# Substitutions in a nanobody against a Rap1a immunity protein domain

The target was a Rap1a immunity protein domain-containing protein from Gammaproteobacteria, and the sequence used may represent one domain of it. Its site was mostly helical, with a hydrophobic patch bordered by charged and polar side chains.

Target sequence: MRVCLLGFLMFALPLQAQETPQVLGYGVRSCEHYNDVFEGWENGQAEQIAEYLHYRDWLTGLVTGLSLATATDVLKGVEVKGAMRRIQVYCDEHPTDDFFTATMDLIRILSGLK

Starting binder, a 122-residue nanobody: EVQLVESGGGLVQPGGSLRLSCAASGFSISPYVMGWFRQAPGQEREFVALITPAEDFTDYEDSAKGRFTISRDNAKNTVYLQMNSLKPEDTGVYFCAALGHDYITGEPTIYWGQGTQVTVSS

Numbering is sequential along each chain and follows no antibody scheme. All structures and binding outcomes came from computed models of the complex, and none was measured.

At the start, the binder's framework residues F37, F47 and W112 together covered target G44, A46 and I49, while binder V33, L50 and F57 gathered around target L53. Each variant was built on, and compared with, the best design so far, called the reference.

## 1. D to M at position 59 and I to M at position 110

Binder D59, in CDR2, lay against target W41 and formed a salt bridge with target K81, while I110, in CDR3, touched target A46 and E47. Introducing both methionines lowered the predicted affinity, and no reliable pose emerged. Losing the charge pair was a plausible cause, although the substitutions were not separated here.

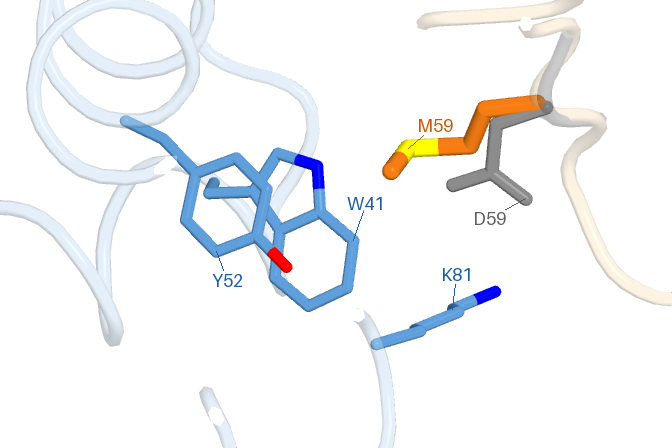
D to M at position 59, overlaid on the reference pose near target W41, Y52 and K81, with the old side chain gray, the new one orange and target residues blue. In every panel, a dashed line is a polar contact in that particular model; some don't hold up in repeat predictions, and the text doesn't count them.

## 2. D to Q at position 56 and P to H at position 108

Binder D56 only grazed target R56, and P108 rested on target E47. This variant was predicted to bind more loosely than the reference. Its placement was too uncertain for contacts to explain why.

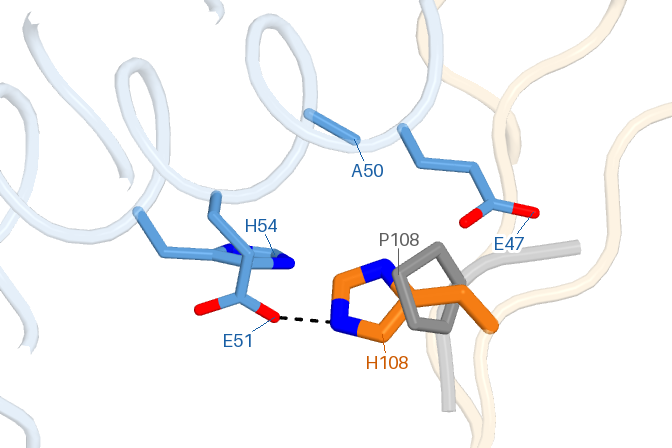
P to H at position 108, beside target E47, A50, E51 and H54.

## 3. D to Q at position 59

Glutamine replaced the aspartate that met target W41 and K81. The computed effect on binding was a reduction, with no dependable pose. Glutamine is polar but neutral and longer, suggesting that polarity alone could not replace a short carboxylate beside the lysine.

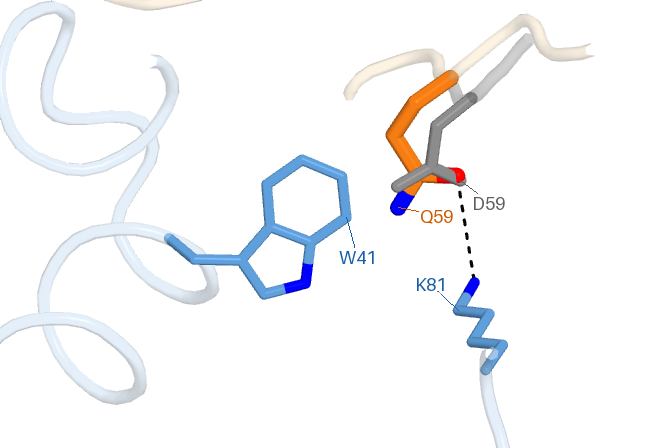
D to Q at position 59, with target W41 and K81.

## 4. H to Y at position 101 and P to T at position 108

In CDR3, H101 leaned on target H54 and P108 on target E47. With both substitutions, binding was expected to stay about the same, so neither was kept. Y101 touched target Y26 and H54 and hydrogen-bonded to Y26 and R29, while T108 stayed on target E47. Additional hydrogen bonds evidently did not guarantee a benefit.

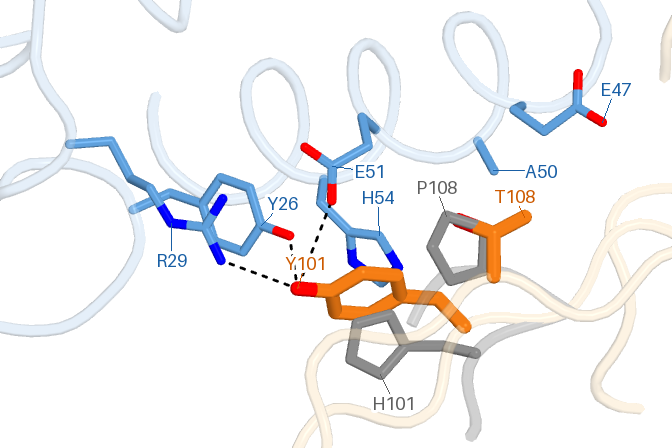
H to Y at position 101 and P to T at position 108, among target Y26, R29, E47 and H54.

## 5. D to W at position 59

A large aromatic replaced the acid next to target W41 and K81. The variant showed a loss in predicted affinity and could not be placed reliably. Any packing between the tryptophans presumably failed to repay the missing salt bridge.

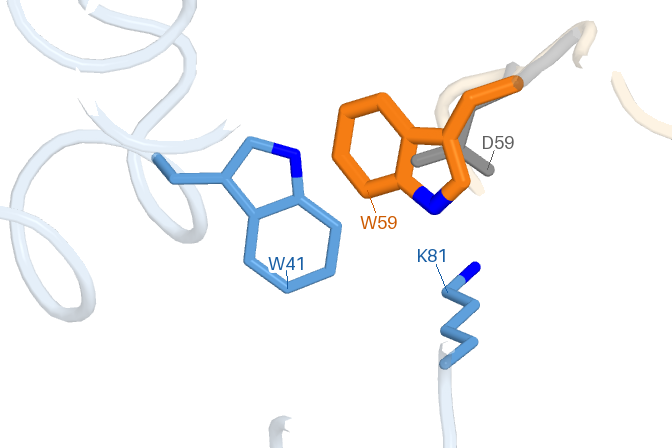
D to W at position 59, overlaid on the reference pose by target W41 and K81.

## 6. Y to D at position 103 and P to T at position 108

Binder Y103, in CDR3, had no consistent target contact, and P108 touched target E47. Introducing the pair raised the predicted affinity, and this variant became the reference. T108 contacted target E47 and A50 and hydrogen-bonded to E51, while D103 found no steady partner. Threonine's hydroxyl, which proline lacks, may have helped, but neither substitution could take sole credit.

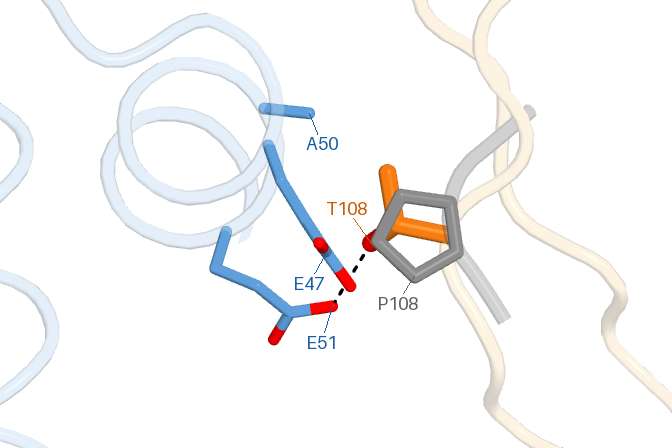
P to T at position 108, with target E47, A50 and E51.

## 7. D to M at position 59

In the new reference, D59 still paired with target K81. With methionine there, the modelled binding was far looser, and no convincing pose appeared. This time methionine was the only change, strengthening the inference that the charge mattered.

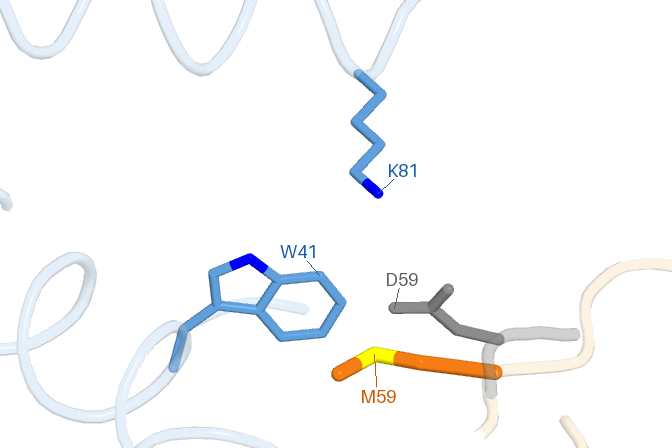
D to M at position 59, near target W41 and K81.

## 8. F to K at position 57 and L to Y at position 99

Binder F57 lay across target L53 and R56, and L99 against target I49 and A50. The predicted effect was a large reduction in binding, and the pose was unresolved. Lysine might have been repelled by target R56, or tyrosine might have crowded the helix.

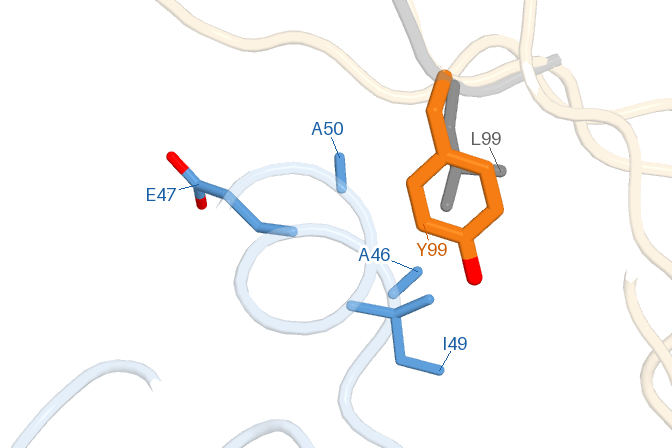
L to Y at position 99, overlaid on the reference pose near target A46, E47, I49 and A50.

## 9. H to Y at position 101

Binder H101 now touched and hydrogen-bonded to target Y26 and H54. With tyrosine in its place, binding was expected to improve greatly, and the substitution was carried forward.

Y101 lay along target A50, E51 and H54 and hydrogen-bonded to E51, while binder D103 gained packing and a hydrogen bond with target Y26. Binder T108 gave up target A50 and E51, and D56 lost a salt bridge with target R56 and approached the like-charged target D57. This design differed from variant 4 only in having D103, which suggested that the tyrosine paid off when aspartate could engage target Y26 alongside it.

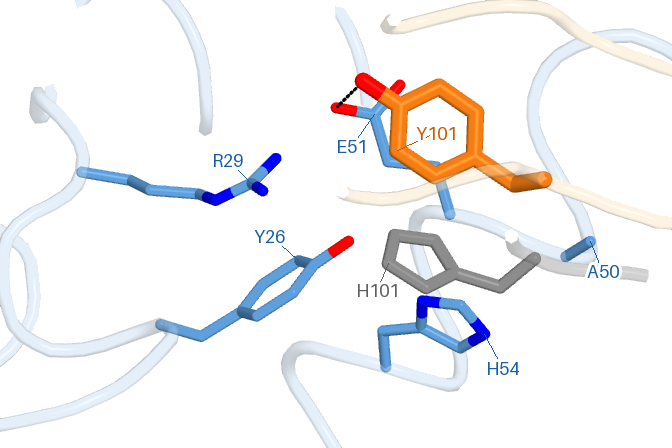
H to Y at position 101, among target Y26, R29, A50, E51 and H54.

## 10. D to Y at position 103 and T to P at position 108

Both starting residues were restored, where D103 had hydrogen-bonded to target Y26 and H54 and made a backbone hydrogen bond with R29, and T108 had touched target E47. The result was a large loss in computed affinity. P108 still met target E47, but Y103 made no steady contact and Y101 left target A50. The lost polar network around position 103 seemed the likelier cause.

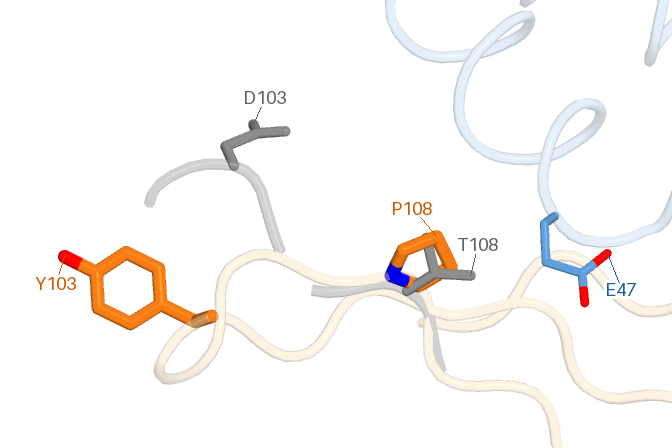
D to Y at position 103 and T to P at position 108, near target E47, with the reference overlaid on the variant's pose.

## 11. D to F at position 59

Binder D59 held its salt bridge with target K81. Introducing phenylalanine sharply lowered the predicted affinity and left the pose uncertain. As with tryptophan, an aromatic ring apparently could not stand in for the acid.

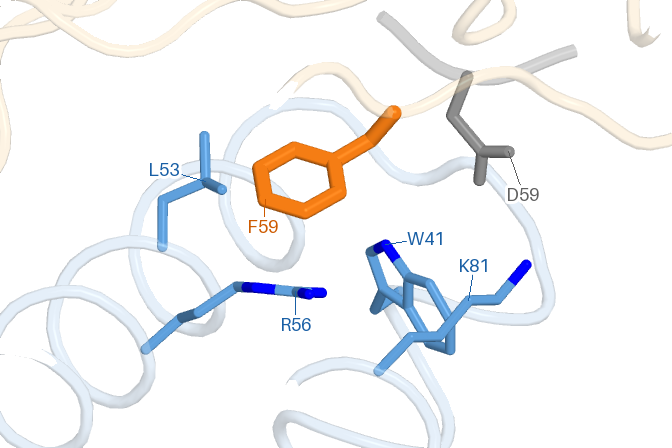
D to F at position 59, with target W41, L53, R56 and K81.

## 12. D to W at position 59 and T to R at position 108

Binder D59 paired with target K81, and T108 sat against target E47. The variant was predicted to be much looser than the reference, with no trustworthy placement. Arginine could in principle pair with the target's glutamates, but its own effect could not be separated from removing D59.

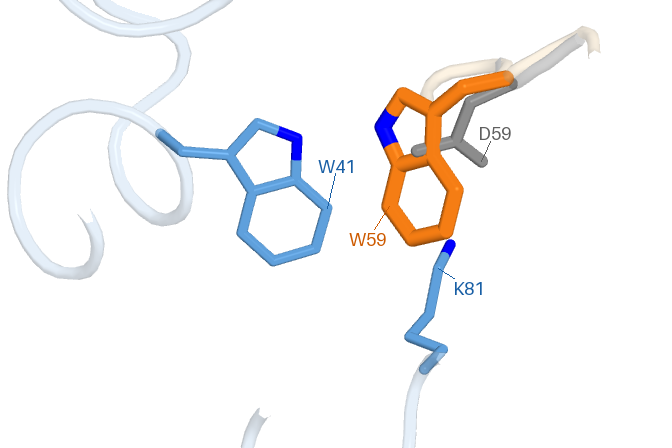
D to W at position 59, superposed on the reference pose with target W41 and K81.

## 13. D to P at position 103 and I to V at position 110

Binder D103 engaged target Y26, R29 and H54, while I110 covered target A46 and E47. The modelled effect was a reduction in binding. V110 kept both neighbours, and P103 retained the packing on target Y26 and the backbone bond with R29, but not the hydrogen bonds to Y26 and H54. Those losses may explain the result, although binder L50 also shifted from target L53 to W41, and L99 reached target A46.

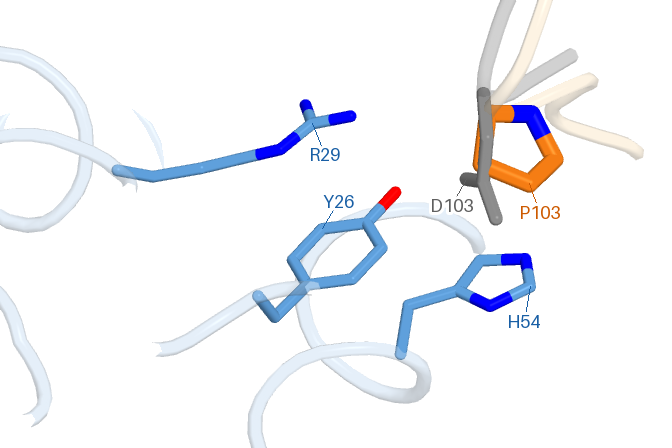
D to P at position 103, beside target Y26, R29 and H54.

## 14. T to E at position 52 and L to I at position 99

Binder T52 brushed target L53, and L99 rested on target I49. With these substitutions, binding was expected to be severely compromised, and no clear pose formed. A charge beside the hydrophobic patch or isoleucine's different branching could each have contributed.

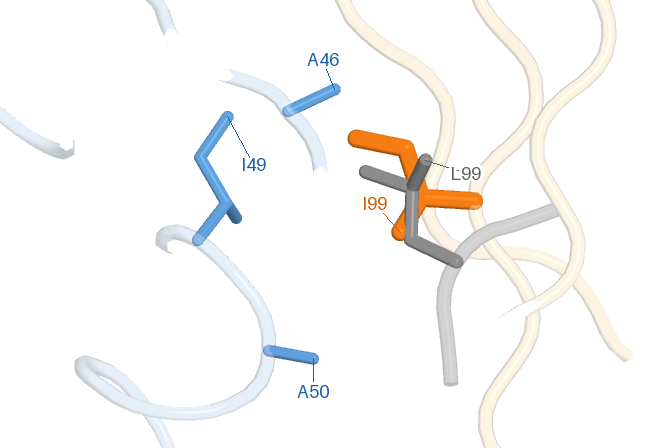
L to I at position 99, with target A46, I49 and A50.

## 15. L to I at position 99 and D to Y at position 103

Binder L99 contacted target I49, and D103 bonded to target Y26, R29 and H54. This variant suffered a large loss in predicted affinity. I99 met target A46 instead of I49, and Y103 held only target H54, though Y101 gained a hydrogen bond to target Y26. Both substituted positions lost partners, so both may have contributed.

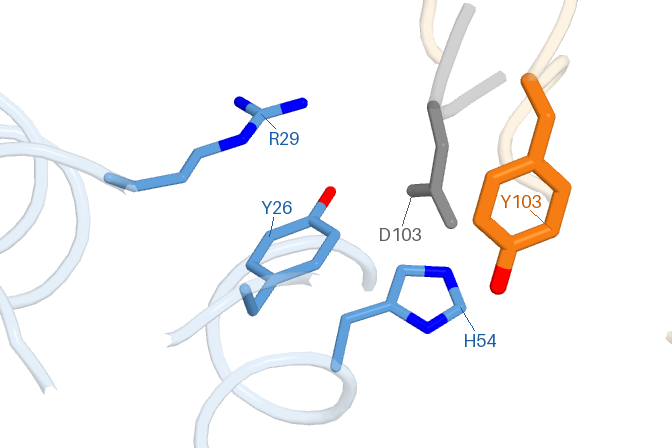
D to Y at position 103, near target Y26, R29 and H54.

## 16. L to V at position 50

Binder L50, in CDR2, lay against target L53. Introducing valine raised the predicted affinity, making this variant the reference. V50 met target W41 instead, as did binder F57 and D59, and binder V33 gained target A50. The shorter side chain probably let its neighbours settle closer to the target.

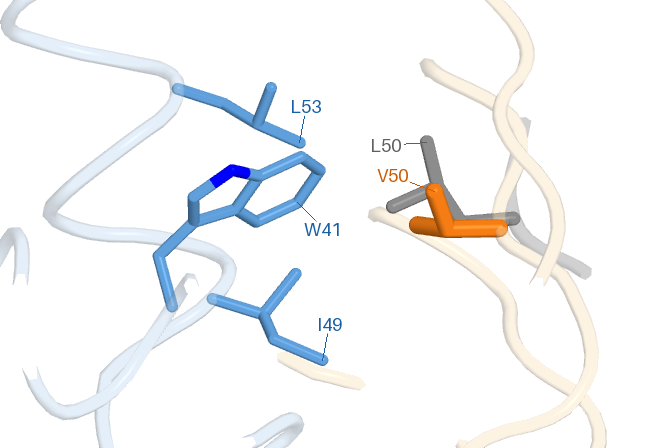
L to V at position 50, among target W41, I49 and L53.

## 17. L to W at position 99

Binder L99 still sat on target I49. The tryptophan variant was modelled as far looser than the reference. W99 touched target A46, I49 and A50 and hydrogen-bonded to the A46 backbone, while binder T52 met target L53 and D56 paired with target R56. However, binder V33 and Y101 both lost target A50, and Y101 lost a hydrogen bond to target R29. The bulky ring seemed to gain its contacts at its neighbours' expense.

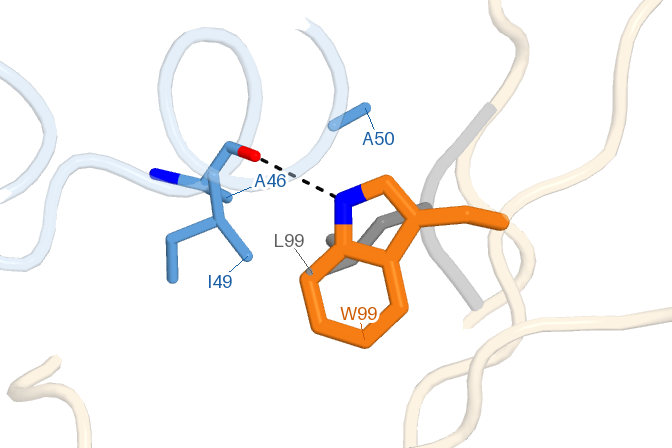
L to W at position 99, beside target A46, I49 and A50.

## 18. D to W at position 56 and D to W at position 59

Binder D56 sat near the like-charged target D57, and D59 touched target W41 and paired with K81. The computed effect was a large reduction in binding, without a reliable pose. Any relief of repulsion at position 56 was probably outweighed by losing the salt bridge or adding so much bulk.

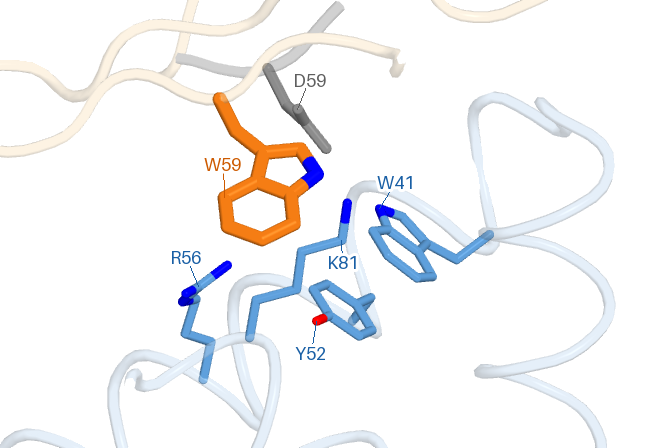
D to W at position 59, with target W41, Y52, R56 and K81.

## The best design and what the predictions favor

Variant 16 was the best overall, with a confidently modelled interface and predicted binding far better than at the start. It carried L to V at position 50, H to Y at position 101, Y to D at position 103 and P to T at position 108.

Final sequence: EVQLVESGGGLVQPGGSLRLSCAASGFSISPYVMGWFRQAPGQEREFVAVITPAEDFTDYEDSAKGRFTISRDNAKNTVYLQMNSLKPEDTGVYFCAALGYDDITGETTIYWGQGTQVTVSS

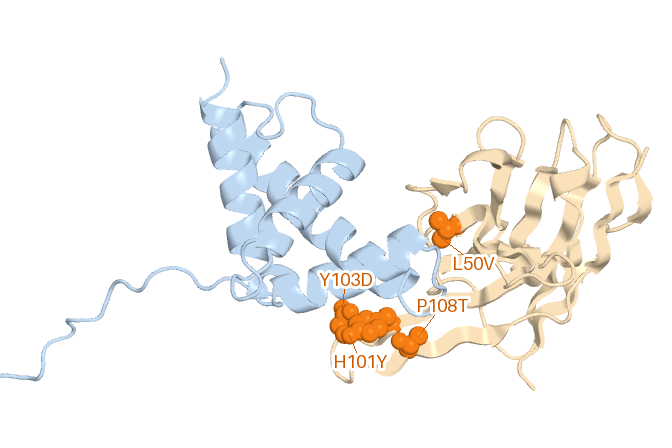
The whole final complex, with the target pale blue, the binder pale orange and side chains that differ from the start as orange spheres.

The predictions favored a closely fitted hydrophobic centre with polar anchors on either side. Binder V33, F37, F47, F57, L99, I110 and W112 covered the target patch around A46, I49, A50 and L53, and valine suited position 50 better than leucine. One anchor was binder D59, facing target K81, where every neutral replacement tried lowered predicted binding. The other was the binder's Y101 and D103 together, hydrogen-bonding to target Y26, R29, E51 and H54. Threonine fitted at position 108, though its contribution was never isolated.

The models argued against removing either anchoring aspartate or putting tryptophan at position 99. Less certainly, since these came only in paired substitutions, they disfavored tyrosine or isoleucine at position 99 and new charges at positions 52 and 57, beside target L53.